User: The target is a DUF3768 domain-containing protein from Phaeobacter.

Target sequence: MSQTAIEEEYSVDVKLLAQQNDAFRAVFPAPQNAGRWLHTQSVAAMGPTFVMKAYAAIGSYDDFNTDIDPYGDHAMGKFTIEGETVWFKIDCYDVDYHYGSDQPDNPEMTRRVLTIMLSRDL

Starting minibinder: MSIEEYIVKLMNELRRVFRSRGYEVDVEYAGGKHPVISSDYVIELKVSEDADPKDVVEGILEVLESDEMDYPEDLDISILPYRE

Predicted starting complex, target first:
């Protein structure tokens, strides 16, 4: 039997992926087994109130454009809080958080990590 | 207020506010280095999975922005909320 004829390239449903990334942002704090929300040391240094306001703003974020989100998967964005430019990025990992997910739009194989950063962290 | 006194007060206020809203909550000081977050002090706030996410964020902000919480200068602290 030819495995090559059966092993077609997996095609990510980008529209579904964008919806899943939007839903993940909207449910902060995520259930512990669905994903993680992290922030860099630079963000933490702004204080816990700043961090919570950033998390809240990310949940309602809808200002995507091709400069920031060229694939249309809603995996990255930026906004301003208290004069600081804040970025977020969603990375889709396997269920063990070791490698990238082979099927990022398949929730059974995917865990999300959202990271909040300042411009100087990029 | 000392950093330690602030942390104890913060943890107690988180417990009080969330329990008064009917949530089961567990607030833990992670002591030592957290495996992911590099803040000097990390507090984990675990709330029941059915909690409304906006209530969790608003509850934390209510505590942090309270007139009774005198945030120490240069405090490097992170609050990590989870629902479970």
């Amino acid at each position: 039997m030819s495995q090559t004829a059966i092993e077609e390239e997996y095609s990510v449903d980008v529209k579904l992926l964008a919806q899943q990334n939007d839903a993940f942002r909207a449910v902060f704090p995520a259930p512990q087994n669905a994903g993680r929300w992290l922030h860099t040391q630079s963000v933490a240094a702004m204080g816990p109130t700043f961090v919570m306001k950033a998390y809240a703003a990310i949940g309602s974020y809808d200002d995507f454009n091709t400069d920031i989100d060229p694939y249309g998967d809603h995996a990255m964005g930026k906004f301003t809080i208290e004069g600081e430019t804040v970025w977020f990025k969603i990375d889709c990992y396997d269920v063990d958080y070791h490698y990238g997910s082979d099927q990022p739009d398949n929730p059974e194989m995917t865990r999300r990590v959202l990271t909040i950063m300042l411009s100087r962290d990029l | 207020m000392s950093i330690e006194e602030y942390i104890v007060k913060l943890m107690n206020e988180l417990r009080r506010v969330f329990r008064s809203r009917g949530y089961e909550v567990d607030v833990e000081y992670a002591g030592g280095k957290h495996p992911v977050i590099s803040s000097d002090y990390v507090i984990e706030l675990k709330v029941s999975e059915d909690a409304d996410p906006k209530d969790v964020v608003e509850g934390i902000l209510e505590v942090l922005e309270s007139d009774e919480m005198d945030y120490p200068e240069d405090l490097d602290i992170s609050i990590l909320p989870y629902r479970e």

Every structure and effect on binding discussed here is computed, not measured.

The first trial is E49S, in a binder loop where the glutamate only grazes target P31. Would it be considered an affinity-maturing change?

Reply: No, predicted affinity stays flat. Serine makes no lasting contact, and binder L61 loses target T49. The glutamate probably contributes little in this pose.

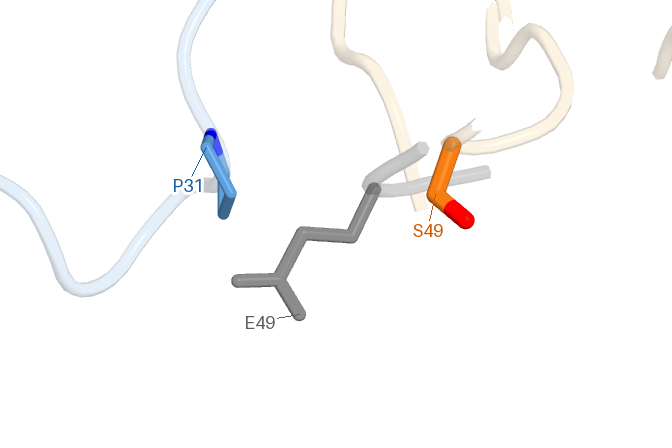
E49S beside target P31, with the old side chain gray, the new one orange and target residues blue. Each close-up shows one of several predicted models, with close polar atoms joined by dashes; the discussion ignores those that don't recur across predictions.

User: R83, on the binder's third strand, hydrogen-bonds to the backbone of target V27, P29 and Q32 and lies against P29 and P31. Would R83Q be a step backward?

Reply: Yes, predicted binding worsens. Glutamine only rests against Q32, and the binder repositions. Arginine's reach and multiple hydrogen-bond donors seem suited to this target loop's backbone carbonyls.

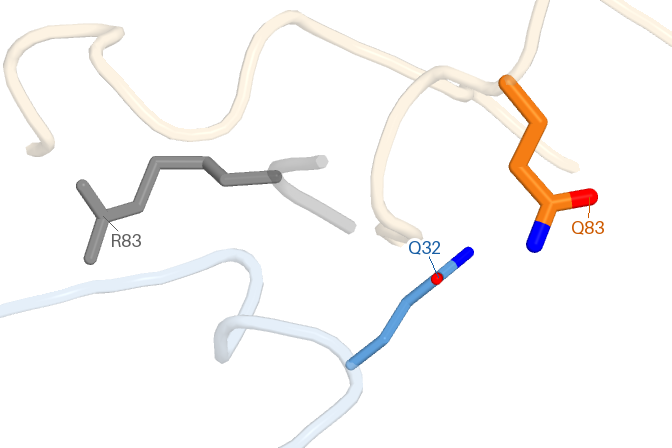
R83Q with target Q32, the old binder overlaid on the new pose.

User: Rate Y82N with R83G: helps, hurts, or neutral? Y82, next to that arginine, brushes target P29 and A30.

Reply: The pair hurts in the prediction. Neither new residue holds the target, and the binder moves much as it does with R83Q. Losing arginine may be explanation enough, though Y82N's share is unknown.

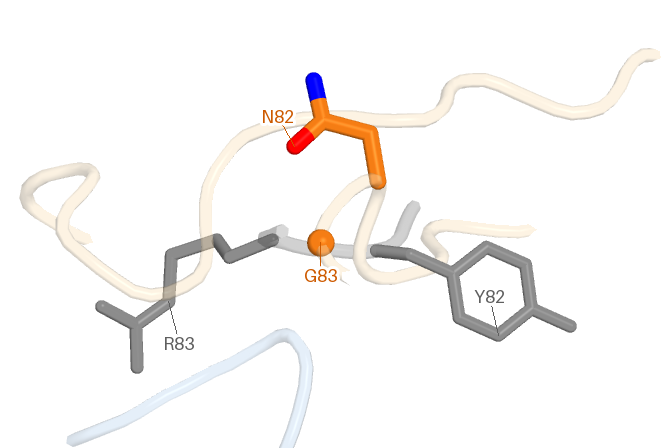
Y82N and R83G, the old binder overlaid on the new pose, with no target residue close enough to draw.

User: P53, in the binder's second helix, leans on target V27. Would P53S mature affinity?

Reply: Yes, predicted affinity improves, and this becomes the incumbent. Serine sits against target F28 and hydrogen-bonds to its backbone, where proline has no donor to offer. Binder V47, E49 and V56 also gain contacts with that loop, suggesting a snugger fit overall.

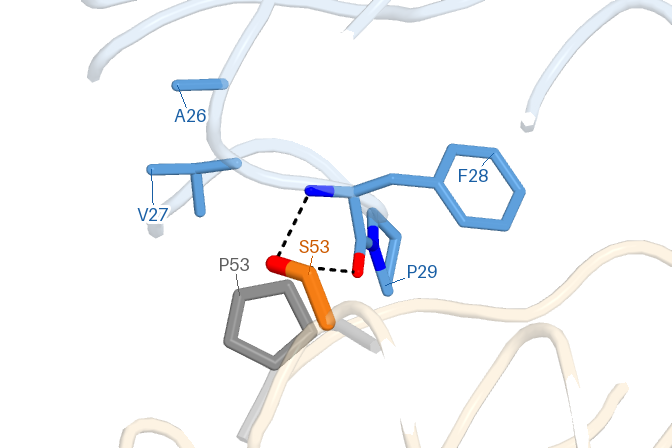
P53S with target A26, V27, F28 and P29.

User: Strand residues V47 and I77 now touch target P29 and P48, respectively. Would V47I with I77Y set the binder back?

Reply: No, the prediction is more like standing still, so the incumbent stays. Tyrosine keeps the P48 contact, while isoleucine loses P29. The extra bulk apparently buys nothing, although opposing effects could cancel.

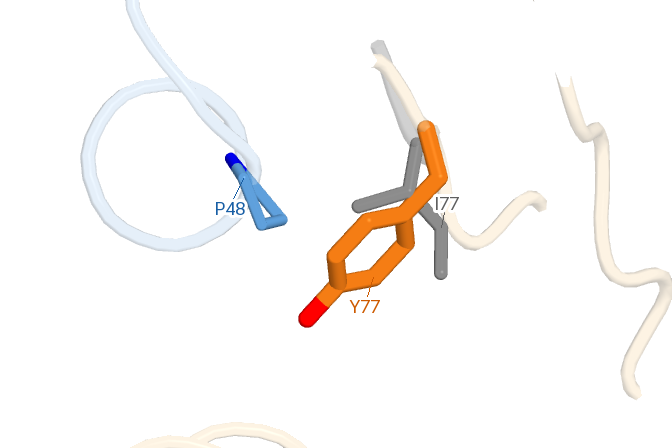
I77Y with target P48.

User: How would you rate P81E with R83K? On the third strand, P81 nestles against target F28 and P29, while R83 now hydrogen-bonds to both backbones.

Reply: Together they hurt predicted binding. Glutamate only skims those residues, lysine has no stable contact, and the binder shifts, pairing its backbone with target W37. A charge on a nonpolar patch and the loss of arginine's hydrogen bonding are both plausible costs.

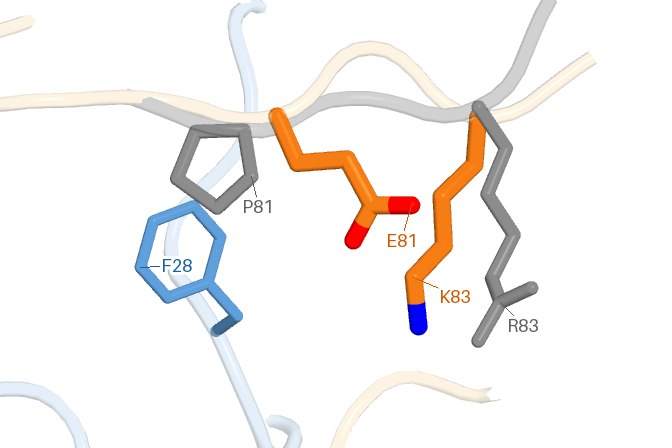
P81E and R83K with target F28, the old binder overlaid on the new pose.

User: Would P81L, replacing that same proline against target F28 and P29, count as affinity maturation?

Reply: Yes, modelled affinity rises, giving a new incumbent that also carries P53S. Leucine keeps P29 and reaches M52 and Y55 on the target helix, probably filling hydrophobic space that proline cannot. Binder I37 and S38 also settle against target Q41.

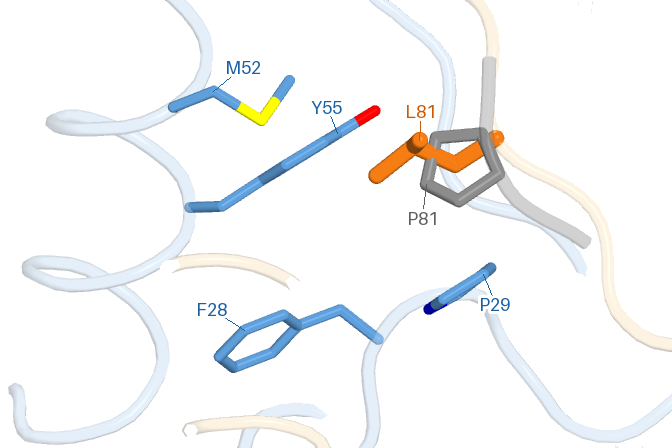
P81L with target F28, P29, M52 and Y55.

User: In the second helix, V57 touches target F28 and M52, and E65 forms a salt bridge with target K53. Would V57T with E65L be a step backward?

Reply: Yes, binding is expected to weaken. Threonine keeps F28 but loses M52, and leucine trades the salt bridge for contact with target T49. Either a hydroxyl in oily surroundings or the missing charge pair could be responsible.

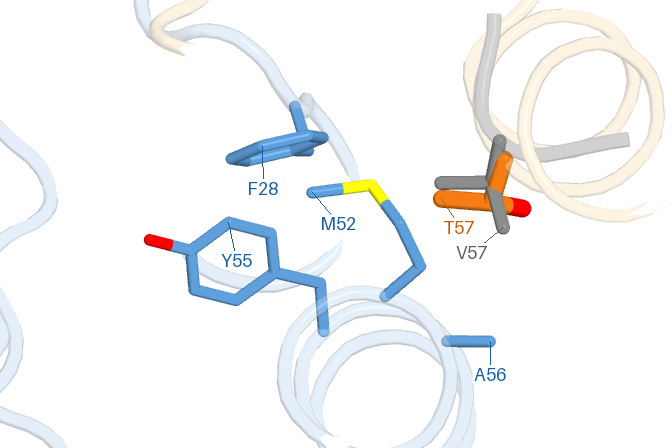
V57T with target F28, M52, Y55 and A56.

User: Binder loop residue I37 lies against target Q41 and A44. Does I37S help, hurt, or neither?

Reply: It is computed to be neutral and is not kept. Serine loses those contacts, and binder S38 loses its backbone hydrogen bond to Q41. This patch therefore seems dispensable.

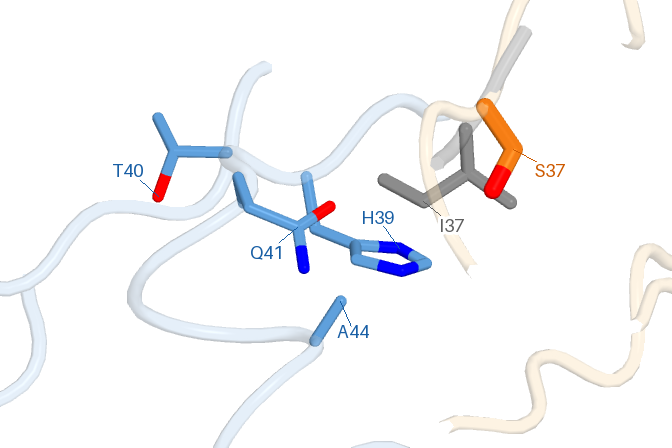
I37S with target H39, T40, Q41 and A44.

User: L80, on the third strand, just brushes target H39. Would L80W be an affinity-maturing mutation?

Reply: No, it erodes predicted affinity. Tryptophan finds no lasting partner, and binder I37 and S38 let go of the target. I37S gives up those same contacts harmlessly, so the cause may instead be how the strand sits within the binder.

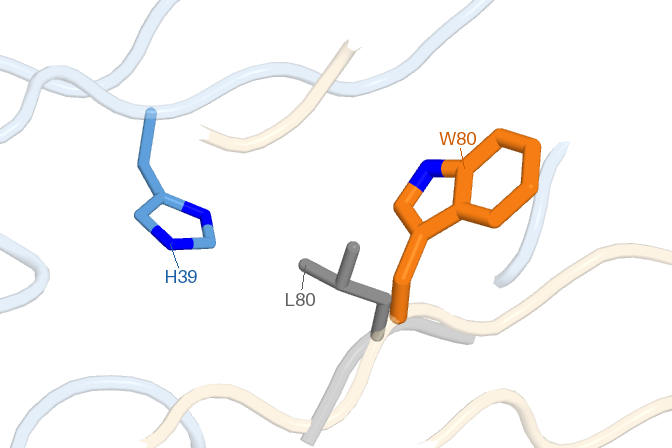
L80W with target H39.

User: Would L81I be a setback? The incumbent's leucine contacts target P29, M52 and Y55.

Reply: Yes, modelled binding worsens. Isoleucine touches F28, P29 and M52 but misses Y55, and the I37 loop again disengages. Branching closer to the backbone probably suits this space less well, despite the identical size.

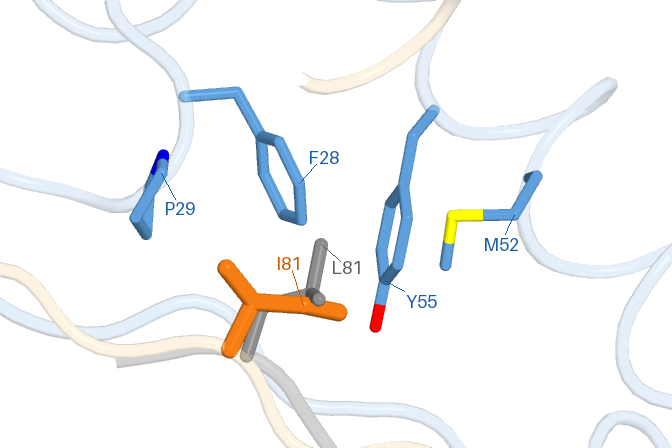
L81I with target F28, P29, M52 and Y55.

User: Rate S20E with D74E. S20 is in the binder's first helix and D74 in a loop, both without regular target contact.

Reply: The pair helps in the prediction and joins P53S and P81L in the incumbent. Neither glutamate engages the target, and binder I77 loses target P48. The contacts do not explain the gain, and neither mutation can be credited alone.

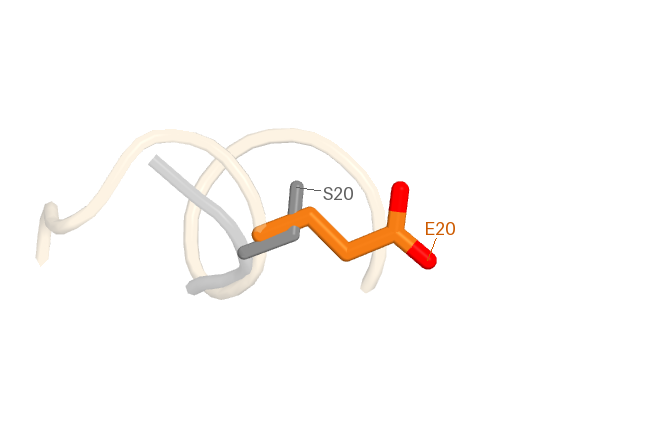
S20E, with no target residue close enough to draw.

User: Binder loop residue L75 also stays clear of the target. Would L75I mature affinity?

Reply: No, computed affinity is essentially unchanged, and the incumbent stands. Isoleucine makes no contact either, so this looks like a tolerated swap outside the interface.

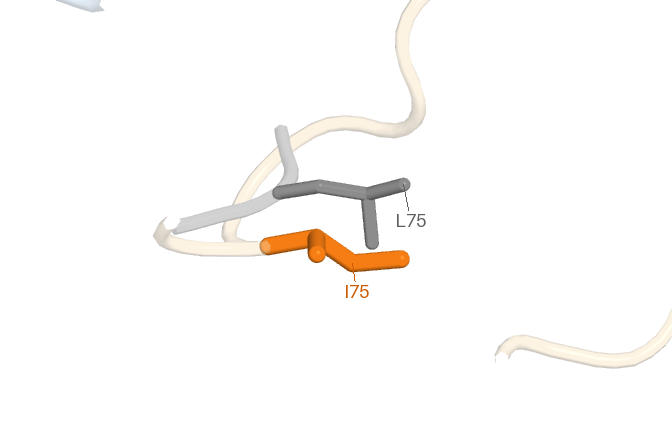
L75I, with no target residue near enough to show.

User: Would V57I, at the helix position touching target F28 and M52, be a step backward?

Reply: Yes, predicted binding becomes far worse. Isoleucine keeps F28 and reaches Y55 and A56 but loses M52, while binder L81 loses Y55. The added methylene probably crowds a tight site and displaces leucine.

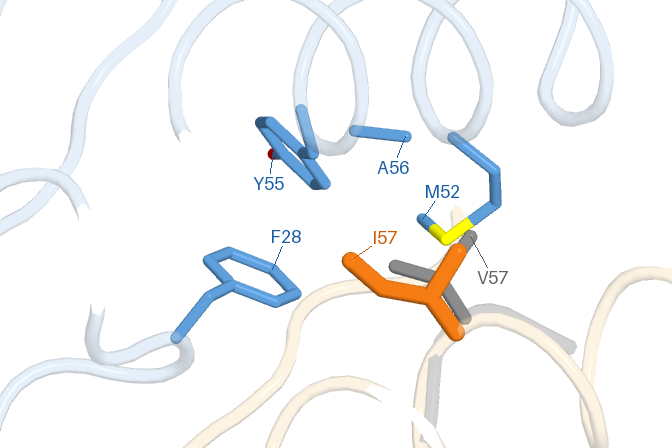
V57I with target F28, M52, Y55 and A56.

User: I60, further along that helix, rests on target M52. How does I60S rate?

Reply: Neutral, by the prediction, so the incumbent keeps isoleucine. Serine still touches M52, and binder I79 now does too, perhaps making up for the lost bulk.

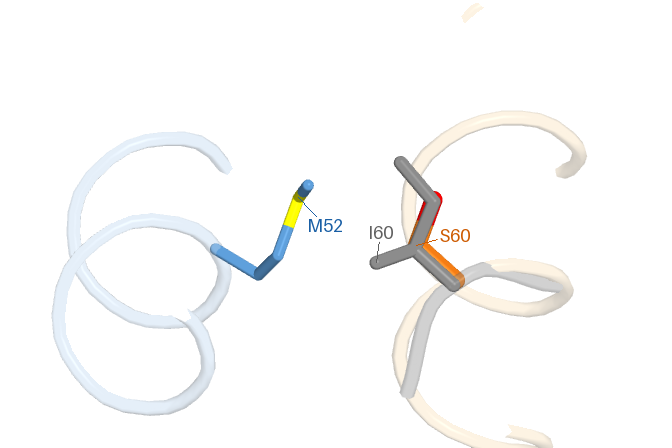
I60S with target M52.

User: Would L75I with L80M be affinity-maturing? L75 is away from the target, and L80 skims target H39.

Reply: No, predicted affinity falls. Isoleucine remains out of contact, methionine only grazes H39, and binder I37 moves from target Q41 and A44 to H39. Since L75I alone is neutral, suspicion falls on L80M.

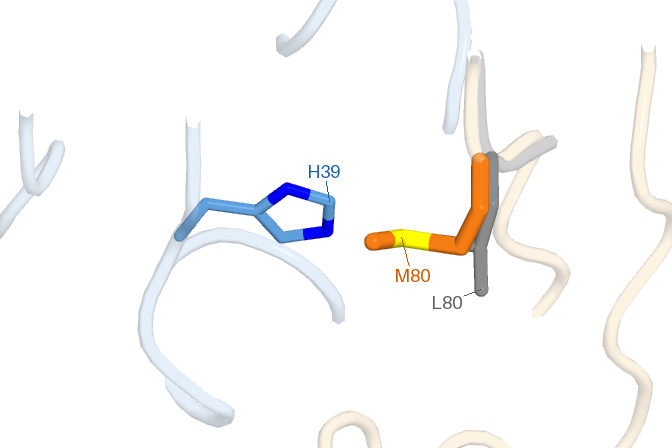
L80M with target H39, in the double mutant.

User: Would L80M alone, replacing the leucine that skims target H39, be a step backward?

Reply: Yes, computed binding worsens without L75I too. Methionine makes fuller contact with H39, and binder I37 loses target Q41, which hardly accounts for the drop. As tryptophan also fares worse, leucine may serve the binder's own structure.

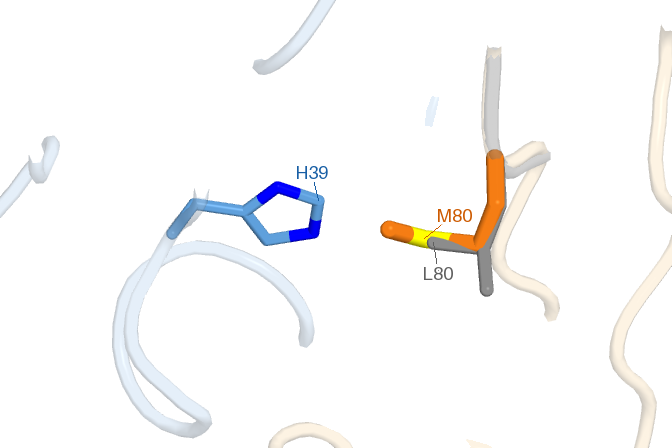
L80M alone with target H39.

User: Which design is best overall, and what does this target want?

Reply: The best carries S20E, P53S, D74E and P81L. It is predicted to bind far better than the start, with a confidently modelled interface.

Final sequence: MSIEEYIVKLMNELRRVFRERGYEVDVEYAGGKHPVISSDYVIELKVSEDADSKDVVEGILEVLESDEMDYPEELDISILLYRE

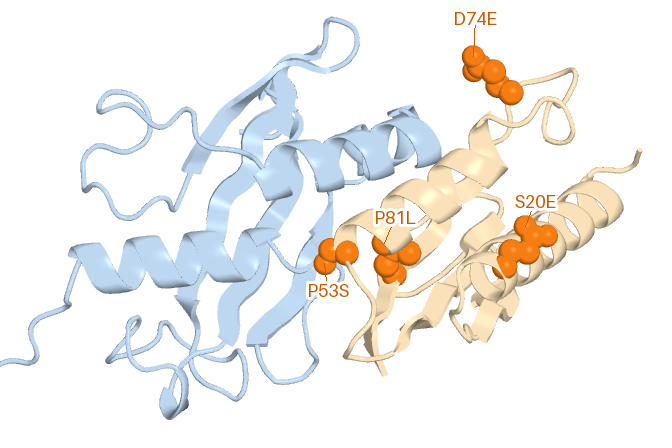
The final complex, with the target pale blue, the binder pale orange and side chains that differ from the start as orange spheres.

The predictions favor closely fitted nonpolar side chains where target F28 and P29 meet M52 and Y55. That means leucine at binder position 81 and valine at 57, with isoleucine disfavored at both, especially 57. They also favor hydrogen-bond donors facing the target loop's backbone: serine at 53 and arginine at 83, where every replacement tried appears in a poorer design.

Binder L61 and L64 cover target T49, M52 and P48, and E65 pairs with target K53, though none is tested alone. Positions 37 and 60 tolerate serine, and the glutamates at 20 and 74 are favored as a pair for unclear reasons.

The predictions argue against crowding position 57, removing R83, or replacing L80 with tryptophan or methionine. Combinations that put a charge at 81, or a hydroxyl at 57 while dropping the salt bridge, are also disfavored.